The starting design is a 120-residue nanobody that sits against a largely hydrophobic, helical face of its target, a bacterial transcriptional regulator of the XRE family.

Target sequence: MDNINLKFGKKLRQLRTERNMTQEELAEKSGIDYKYLQKLEGQSPSSPTLSTLEKLAVGLDITIIQLLSDIQ

Starting nanobody: QVKLQQSGGGLVQPGGSLRLSCAASESIGIIALLGWYRQAPGNQRELVATILSESITEYADSVKGRFTISRDNAKNTVYLQMNNLEPGDTAVYYCNLLHLGRGGGMKSYWGQGTQVTVSS

The two are predicted to dock like this:
């Protein structure tokens, strides 16, 4: 059962690993809770808020469009 | 439940222009990422253009300077203006809406696809 939150979590993991970042490093750079980031990339992800998406984009040094585009 | 209805494709000669439209059945809202993707036979689907607002857009390198994405919130419609078309632009084009709902819910919707053929 695919849903958009699982697809976003996969995109987030891809972007993070391409930059050689651990989940802990991304959480620190984004200013978000480490356990929350683990949940976003995990098997039962919550939907991120717009504020969370902005923080993640800053932590990855990308635009919010780059973070959200081609989620499949 | 949003439905996306696409229009505007067809057959065109190289150097020509087409405008694709994608109308949503409901208000798109301000916080929605709209995009155009394309898939040629035998290829993976690729991103063409995305828009969050008139000043926040992204384009594939292969279409920069030739294609323009725009949105009209009053008509709940996103457009792709395609100029100086090349045979390599031949593909089925799909619009996509990624809706960022209140309370953090994300929802993704796809249009039915429209064929663009650039004859050489």
């Amino acid at each position: 059962m695919d849903n958009i939150n699982l697809k976003f979590g996969k995109k987030l993991r891809q972007l993070r690993t391409e930059r050689n970042m651990t989940q802990e490093e991304l959480a620190e750079k984004s200013g978000i809770d480490y356990k929350y980031l683990q949940k976003l990339e995990g098997q039962s992800p919550s939907s991120p808020t717009l504020s969370t998406l902005e923080k993640l984009a800053v932590g990855l040094d990308i635009t919010i469009i780059q973070l959200l585009s081609d989620i499949q | 439940q949003v439905k996306l209805q696409q229009s505007g494709g067809g057959l065109v000669q190289p150097g020509g222009s087409l405008r694709l439209s994608c109308a949503a059945s409901e208000s798109i809202g301000i916080i929605a990422l709209l995009g155009w993707y394309r898939q040629a036979p035998g290829n993976q689907r690729e991103l063409v253009a995305t828009i969050l607002s008139e000043s926040i857009t992204e384009y594939a390198d292969s279409v920069k300077g030739r294609f323009t994405i725009s949105r009209d919130n009053a008509k709940n419609t996103v457009y792709l203006q395609m100029n100086n078309l090349e045979p390599g632009d031949t593909a089925v084009y799909y619009c996509n809406l990624l809706h960022l709902g209140r309370g953090g819910g994300m929802k993704s919707y796809w249009g039915q696809g429209t064929q663009v053929t650039v004859s050489s």

All structures and binding outcomes here come from computation, with nothing measured at the bench. Residues are numbered sequentially along each chain, without an antibody numbering scheme.

The binder's CDR2 gathers Leu52, Ile56 and Glu58 around target Ile65. In CDR1, Ile31 meets target Leu50, and Leu33 spans target Ile65 and Leu68. CDR3 sets Leu98 against target Ile4 and Leu68, Leu100 against Leu68, Ser108 against Ile4, and Met106 among Ile4, Phe8 and Pro48. The framework reaches the target's C-terminal tail, where binder Tyr37 hydrogen-bonds to the backbone of Asp70 and binder Trp110 rests on Gln72.

With the first change, p.Ile56Val, predicted affinity stays about where it is. Valine is one carbon smaller but still lies against target Ile65, so that carbon seems dispensable. The starting design remains the current lead.

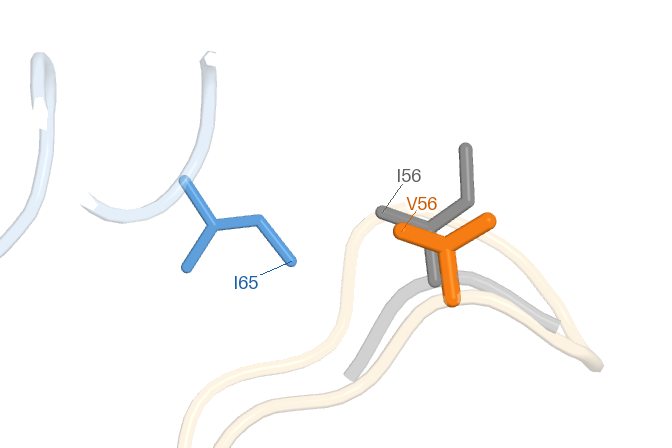
The p.Ile56Val change beside target Ile65, with the old side chain gray, the new one orange and target residues blue, as in all the close-ups. Each close-up shows one of several predicted models, with close polar atoms joined by dashes; the discussion ignores those that don't recur across predictions.

Should p.Thr50Gly/p.Ser108Pro be adopted, the target is expected to be held far more tightly. Binder Thr50 only grazes target Ile65 and Ser69, and glycine still brushes Ile65. Pro108 keeps serine's contact with target Ile4 and adds Gln72. Elsewhere, binder Tyr37 and Asn96 gain hydrogen bonds to target Gln72, and Glu58 gains one to target Gln66, although Leu98 leaves target Ile4. Proline may stiffen CDR3 and help seat the tail, but neither change is tested alone. This candidate becomes the current lead.

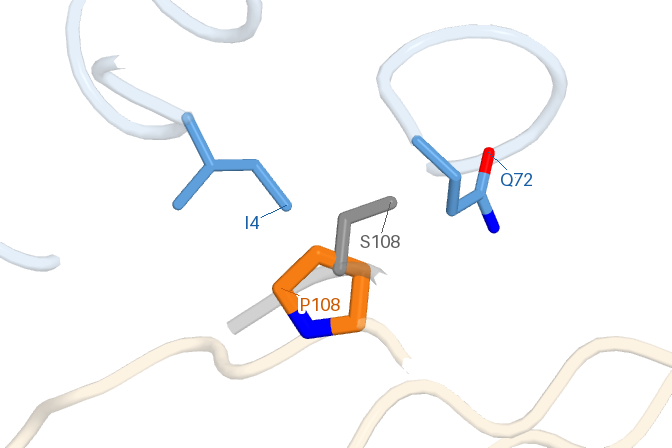
The p.Ser108Pro change with target Ile4 and Gln72.

Introducing p.Gly101Ser/p.Met106Ile sharply lowers predicted affinity. In the current lead, Gly101 makes no steady contact, whereas Met106 nestles among target Ile4, Phe8, Pro48 and Ile71. The candidate has no reliable bound structure, so its contacts cannot be read. Shorter, beta-branched isoleucine may fail to reach where flexible methionine does, though the pairing leaves that unproven. Neither change is kept.

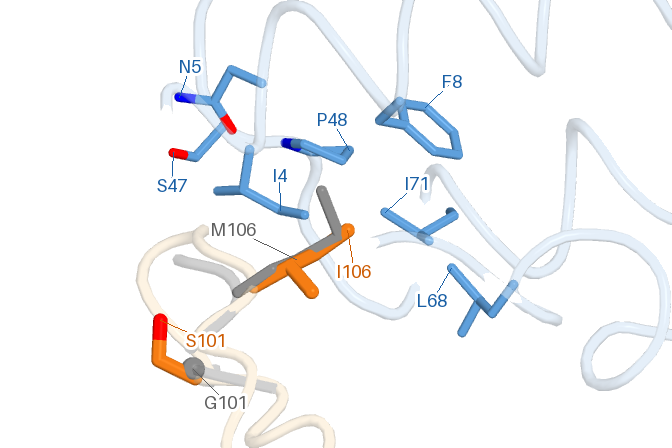
The p.Gly101Ser/p.Met106Ile changes with target residues including Ile4, Phe8, Pro48 and Ile71.

The pair p.Ile56Asp/p.Thr57Ile renders the nanobody a stronger binder in the prediction. Both positions only skim target Ile65, before and after, so their own contacts do not explain the gain. Farther off, binder Glu58 moves its hydrogen bond from target Gln66 to Thr63, and binder Leu98 picks up target Gln72, suggesting a small resettling of the interface. Both changes join the current lead.

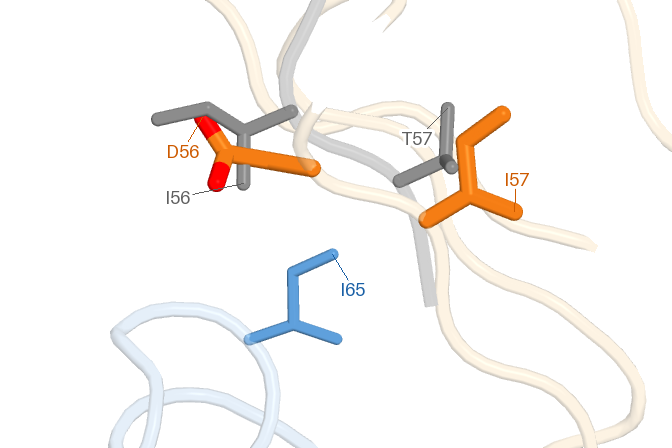
The p.Ile56Asp/p.Thr57Ile changes near target Ile65.

The p.Ile31Phe/p.Leu33Trp/p.Asp56Ile/p.Leu98Asn form is predicted to grip far less tightly. It alters three working contacts: binder Ile31 on target Leu50, Leu33 on target Ile65 and Leu68, and Leu98 on target Leu68 and Gln72. No convincing complex emerges. Two bulky aromatics may crowd CDR1, while asparagine puts a polar amide beside a hydrophobic patch. The current lead stands.

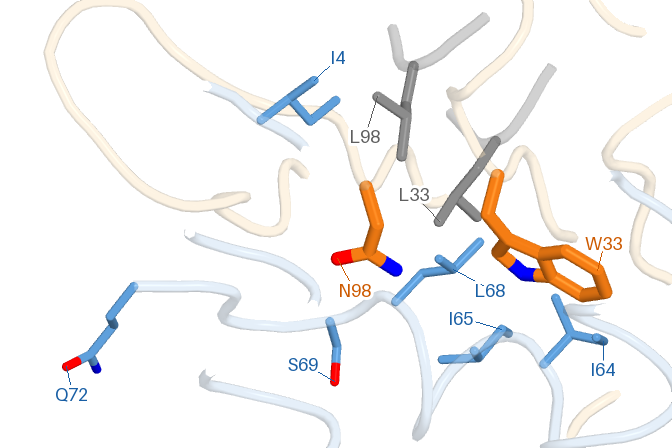
The p.Leu33Trp/p.Leu98Asn changes with target residues including Ile4, Ile65, Leu68 and Gln72.

In the event of p.Leu33Val/p.Gly101Ser/p.Gly104Glu/p.Met106Ile, computed affinity falls steeply. The binder's placement becomes uncertain. Valine has less reach toward target Ile65 and Leu68 than leucine, and glutamate adds bulk and charge where Gly104 skirts the target's Ser47–Thr49 loop. The candidate also repeats the unfavorable pair at binder positions 101 and 106, so the other two changes cannot be judged separately. All four are dropped.

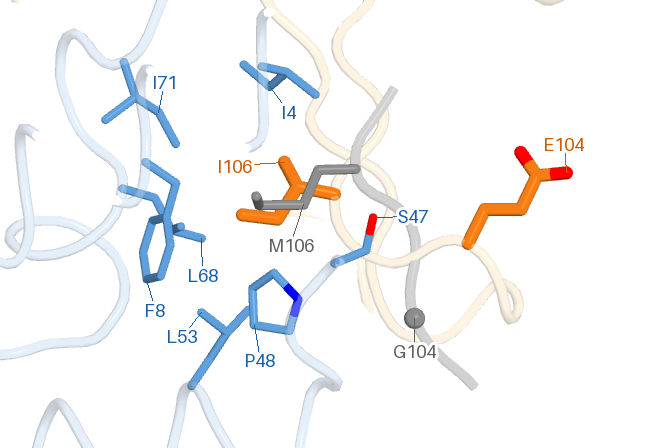
The p.Gly104Glu/p.Met106Ile changes with target residues including Phe8, Ser47, Pro48 and Leu53.

If p.Ile51Met is adopted, the target is expected to be held more weakly. Either side chain makes only glancing contact with target Ile65. The losses lie at target Gln72, which gives up its hydrogen bond with binder Tyr37 and its packing with binder Asn96 and Leu98. Position 51 usually points into a nanobody's core, so the effect plausibly travels through the fold. Isoleucine stays.

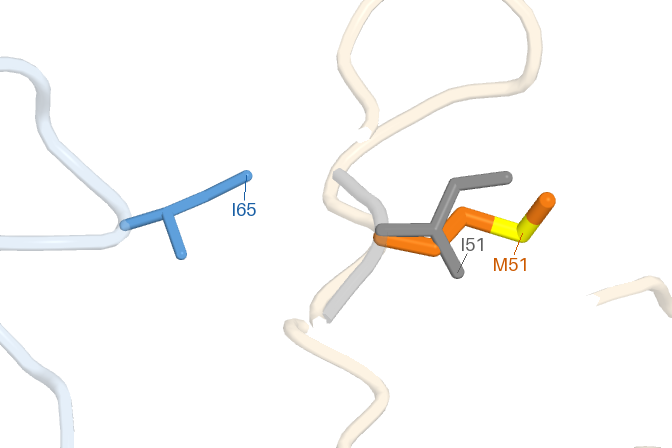
The p.Ile51Met change near target Ile65.

Introducing p.Asp56Ser leaves predicted affinity essentially unchanged. Serine, like aspartate, hardly reaches target Ile65, which suggests that the negative charge is not needed here. The current lead keeps Asp56.

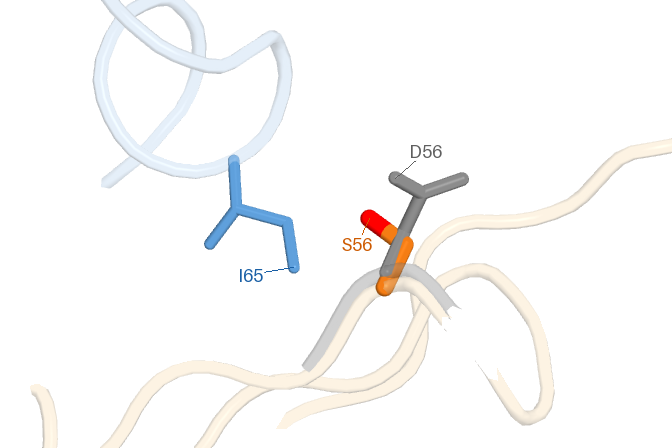
The p.Asp56Ser change near target Ile65.

The combination p.Gly50Ser/p.Leu52Ile/p.Asn96Pro/p.Leu98Phe makes modelled binding much weaker. In the current lead, Gly50 is marginal, Leu52 covers target Ile64 and Ile65, Asn96 hydrogen-bonds to target Gln72, and Leu98 touches target Leu68 and Gln72. The candidate cannot be placed with confidence. Proline removes the amide and could distort the strand entering CDR3, while phenylalanine may be too large for leucine's site. Nothing is carried forward.

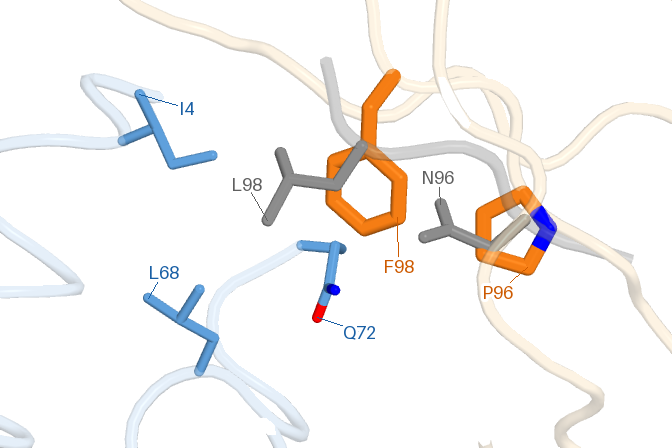
The p.Asn96Pro/p.Leu98Phe changes, laid onto the earlier design's pose, with target Ile4, Leu68 and Gln72.

The p.Leu33Met/p.Ile51Tyr/p.Asp56Phe/p.Pro108His form has a far looser predicted grip. It replaces binder Leu33, which lies on target Ile65 and Leu68, and binder Pro108, which lies on target Ile4 and Gln72. It also puts aromatics at two positions with little target contact, including the sensitive position 51. Without a trustworthy complex, I cannot separate damage to the interface from strain in the fold. The current lead is unchanged.

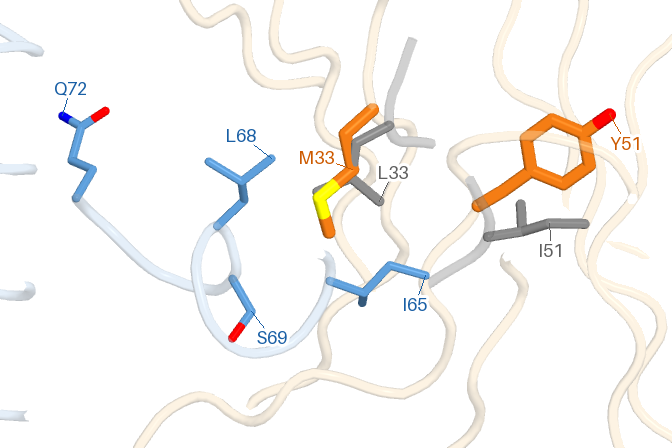
The p.Leu33Met/p.Ile51Tyr changes with target Ile65, Leu68, Ser69 and Gln72.

With p.Asp56Asn/p.Gly101Ser/p.Gly104Thr/p.Met106Ile, affinity is expected to drop a long way. No dependable binding mode is found, and the candidate is set aside. Of the four binder residues replaced, only Met106 is well packed, against target Ile4, Phe8, Pro48 and Ile71. That makes its loss the natural suspect, although Ser101 again accompanies it.

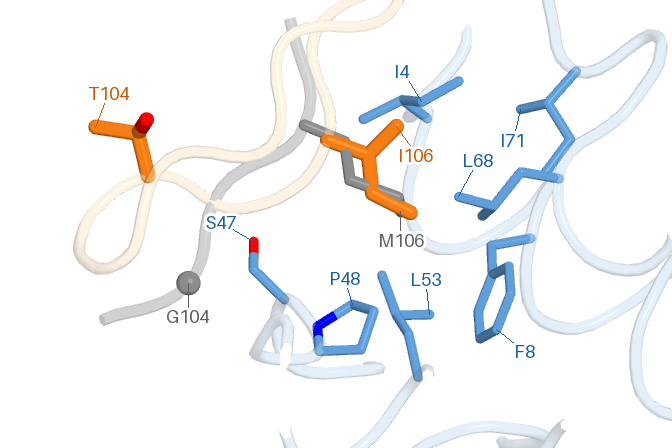
The p.Gly104Thr/p.Met106Ile changes with target residues including Ile4, Phe8, Ser47 and Pro48.

Should p.Gly50Thr/p.Asn96Ser/p.Gly101Ser/p.Gly103Thr be adopted, the predicted hold on the target tightens. Where Gly101 merely brushes the surface, Ser101 makes a backbone-to-backbone hydrogen bond with target Leu50, perhaps because serine restricts the loop's freedom. The restored binder Thr50 packs against target Ile65, while Thr103 stays at the fringe of target Thr49. Ser96 gives up asparagine's hydrogen bond to target Gln72.

The tail contacts also rearrange. Binder Tyr37 trades its earlier hydrogen bonds to target Asp70 and Gln72 for packing on Gln72 and a bond to its backbone, and binder Leu47 meets target Asp70. Binder Glu58 loses its bond to target Thr63. All four changes enter the current lead and share the credit. Ser101 is evidently acceptable in this setting, which points further toward Ile106 in the earlier losses.

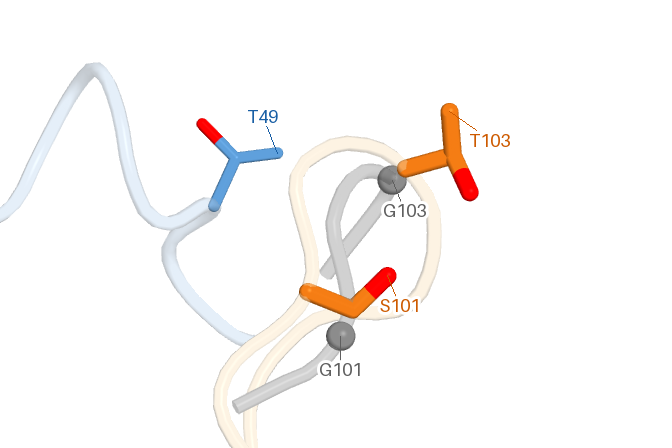
The p.Gly101Ser/p.Gly103Thr changes near target Thr49.

Introducing p.Arg102Tyr raises predicted affinity. Arginine only grazes target Thr49 and Leu50, whereas tyrosine lies across target Leu50, Ser51 and Glu54 and hydrogen-bonds to Glu54. A flat ring tipped with a hydroxyl seems well suited to this partly hydrophobic, partly polar helix surface. As a single change it earns the credit itself, and it joins the current lead.

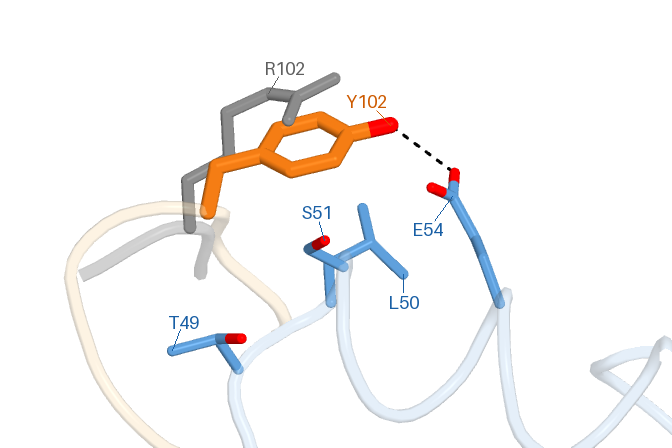
The p.Arg102Tyr change with target Thr49, Leu50, Ser51 and Glu54.

The charge reversal p.Glu58Arg makes modelled binding neither appreciably stronger nor weaker. Glutamate rests on target Ile65 and Gln66 and hydrogen-bonds to Ser69, while arginine keeps only the Ile65 contact. The aliphatic stem they share may matter more than the charged tip. The current lead retains Glu58.

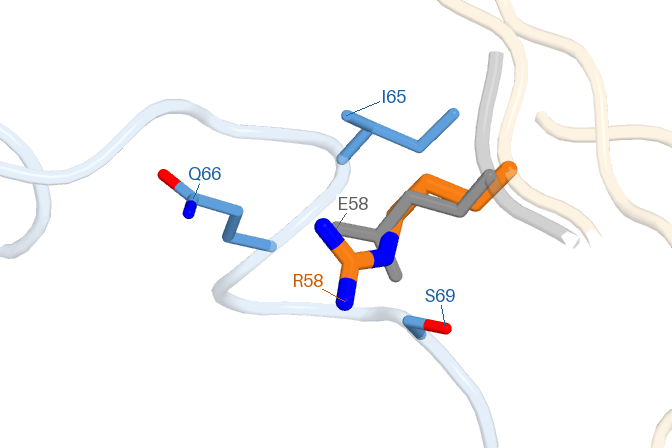
The p.Glu58Arg change with target Ile65, Gln66 and Ser69.

The p.Asp56Asn/p.Ser96Asn/p.Tyr102Ser/p.Met106Ile form is computed to grip much less tightly. It yields no credible bound arrangement. The changes at binder positions 56 and 96, beside target Ile65 and Gln72, are chemically mild. The others remove the tyrosine that bonds to target Glu54 and the methionine now seated among target Phe8, Pro48, Leu53 and Ile71. Losing both probably explains much of the drop, and the candidate is not kept.

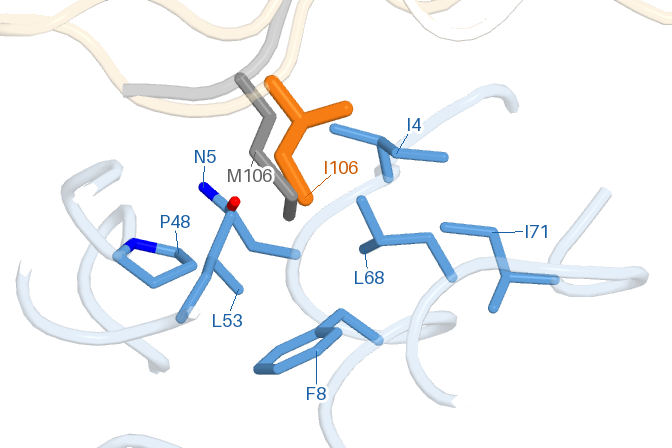
The p.Met106Ile change with target residues including Phe8, Pro48, Leu53 and Ile71.

In the event of p.Leu98Tyr, predicted affinity decreases greatly. Binder Leu98 fits against target Ile4 and Ile71, and this one change is enough to leave the complex ill defined. The site seems to lack room for a rigid ring, or a partner for a buried hydroxyl. A need for a medium-sized hydrophobic residue would also fit the candidates carrying asparagine or phenylalanine here. Leucine stays.

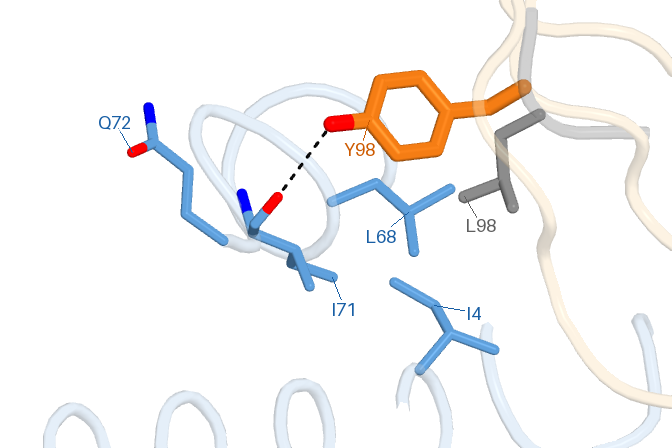
The p.Leu98Tyr change with target Ile4, Leu68, Ile71 and Gln72.

The best design overall is the lead established by p.Arg102Tyr. Relative to the start it carries p.Ile56Asp/p.Thr57Ile/p.Asn96Ser/p.Gly101Ser/p.Arg102Tyr/p.Gly103Thr/p.Ser108Pro, with position 50 back at threonine. Its interface is confidently modelled, and its predicted binding is far better than that of the starting design.

Final nanobody: QVKLQQSGGGLVQPGGSLRLSCAASESIGIIALLGWYRQAPGNQRELVATILSESDIEYADSVKGRFTISRDNAKNTVYLQMNNLEPGDTAVYYCSLLHLSYTGGMKPYWGQGTQVTVSS

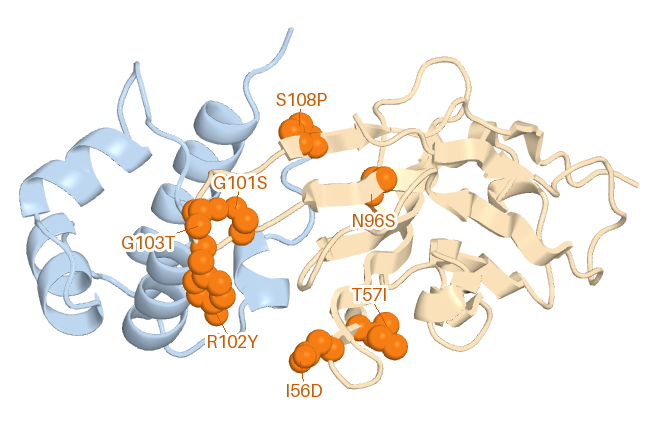
The whole final complex, with the target pale blue, the binder pale orange and side chains that differ from the start as orange spheres.

Against this target, the predictions favor an aliphatic center bordered by hydrogen bonds. Binder Met106 reaches among target Phe8, Pro48, Leu53 and Ile71, and binder Leu98 covers target Ile4 and Ile71. Binder Ile31, Leu33, Leu52 and Leu100 spread over target Leu50, Ile64, Ile65 and Leu68. At one edge, the favored design pairs the backbone of Ser101 with target Leu50 and offers Tyr102 to target Glu54, the clearest single gain. At the other, it holds target Gln72 against binder Tyr37, Pro108 and Trp110, with hydrogen bonds from binder Tyr37, Arg45 and the backbones of Leu97 and Tyr109.

Binder position 56 accepts several small or medium side chains, and position 58 takes either charge. The predictions argue against tyrosine at 98 and methionine at 51, even though the latter scarcely meets the target. Isoleucine at 106, other replacements for Leu98 and substitutions at Leu33 also look best avoided: every candidate carrying them fares far worse, although always in company with other changes.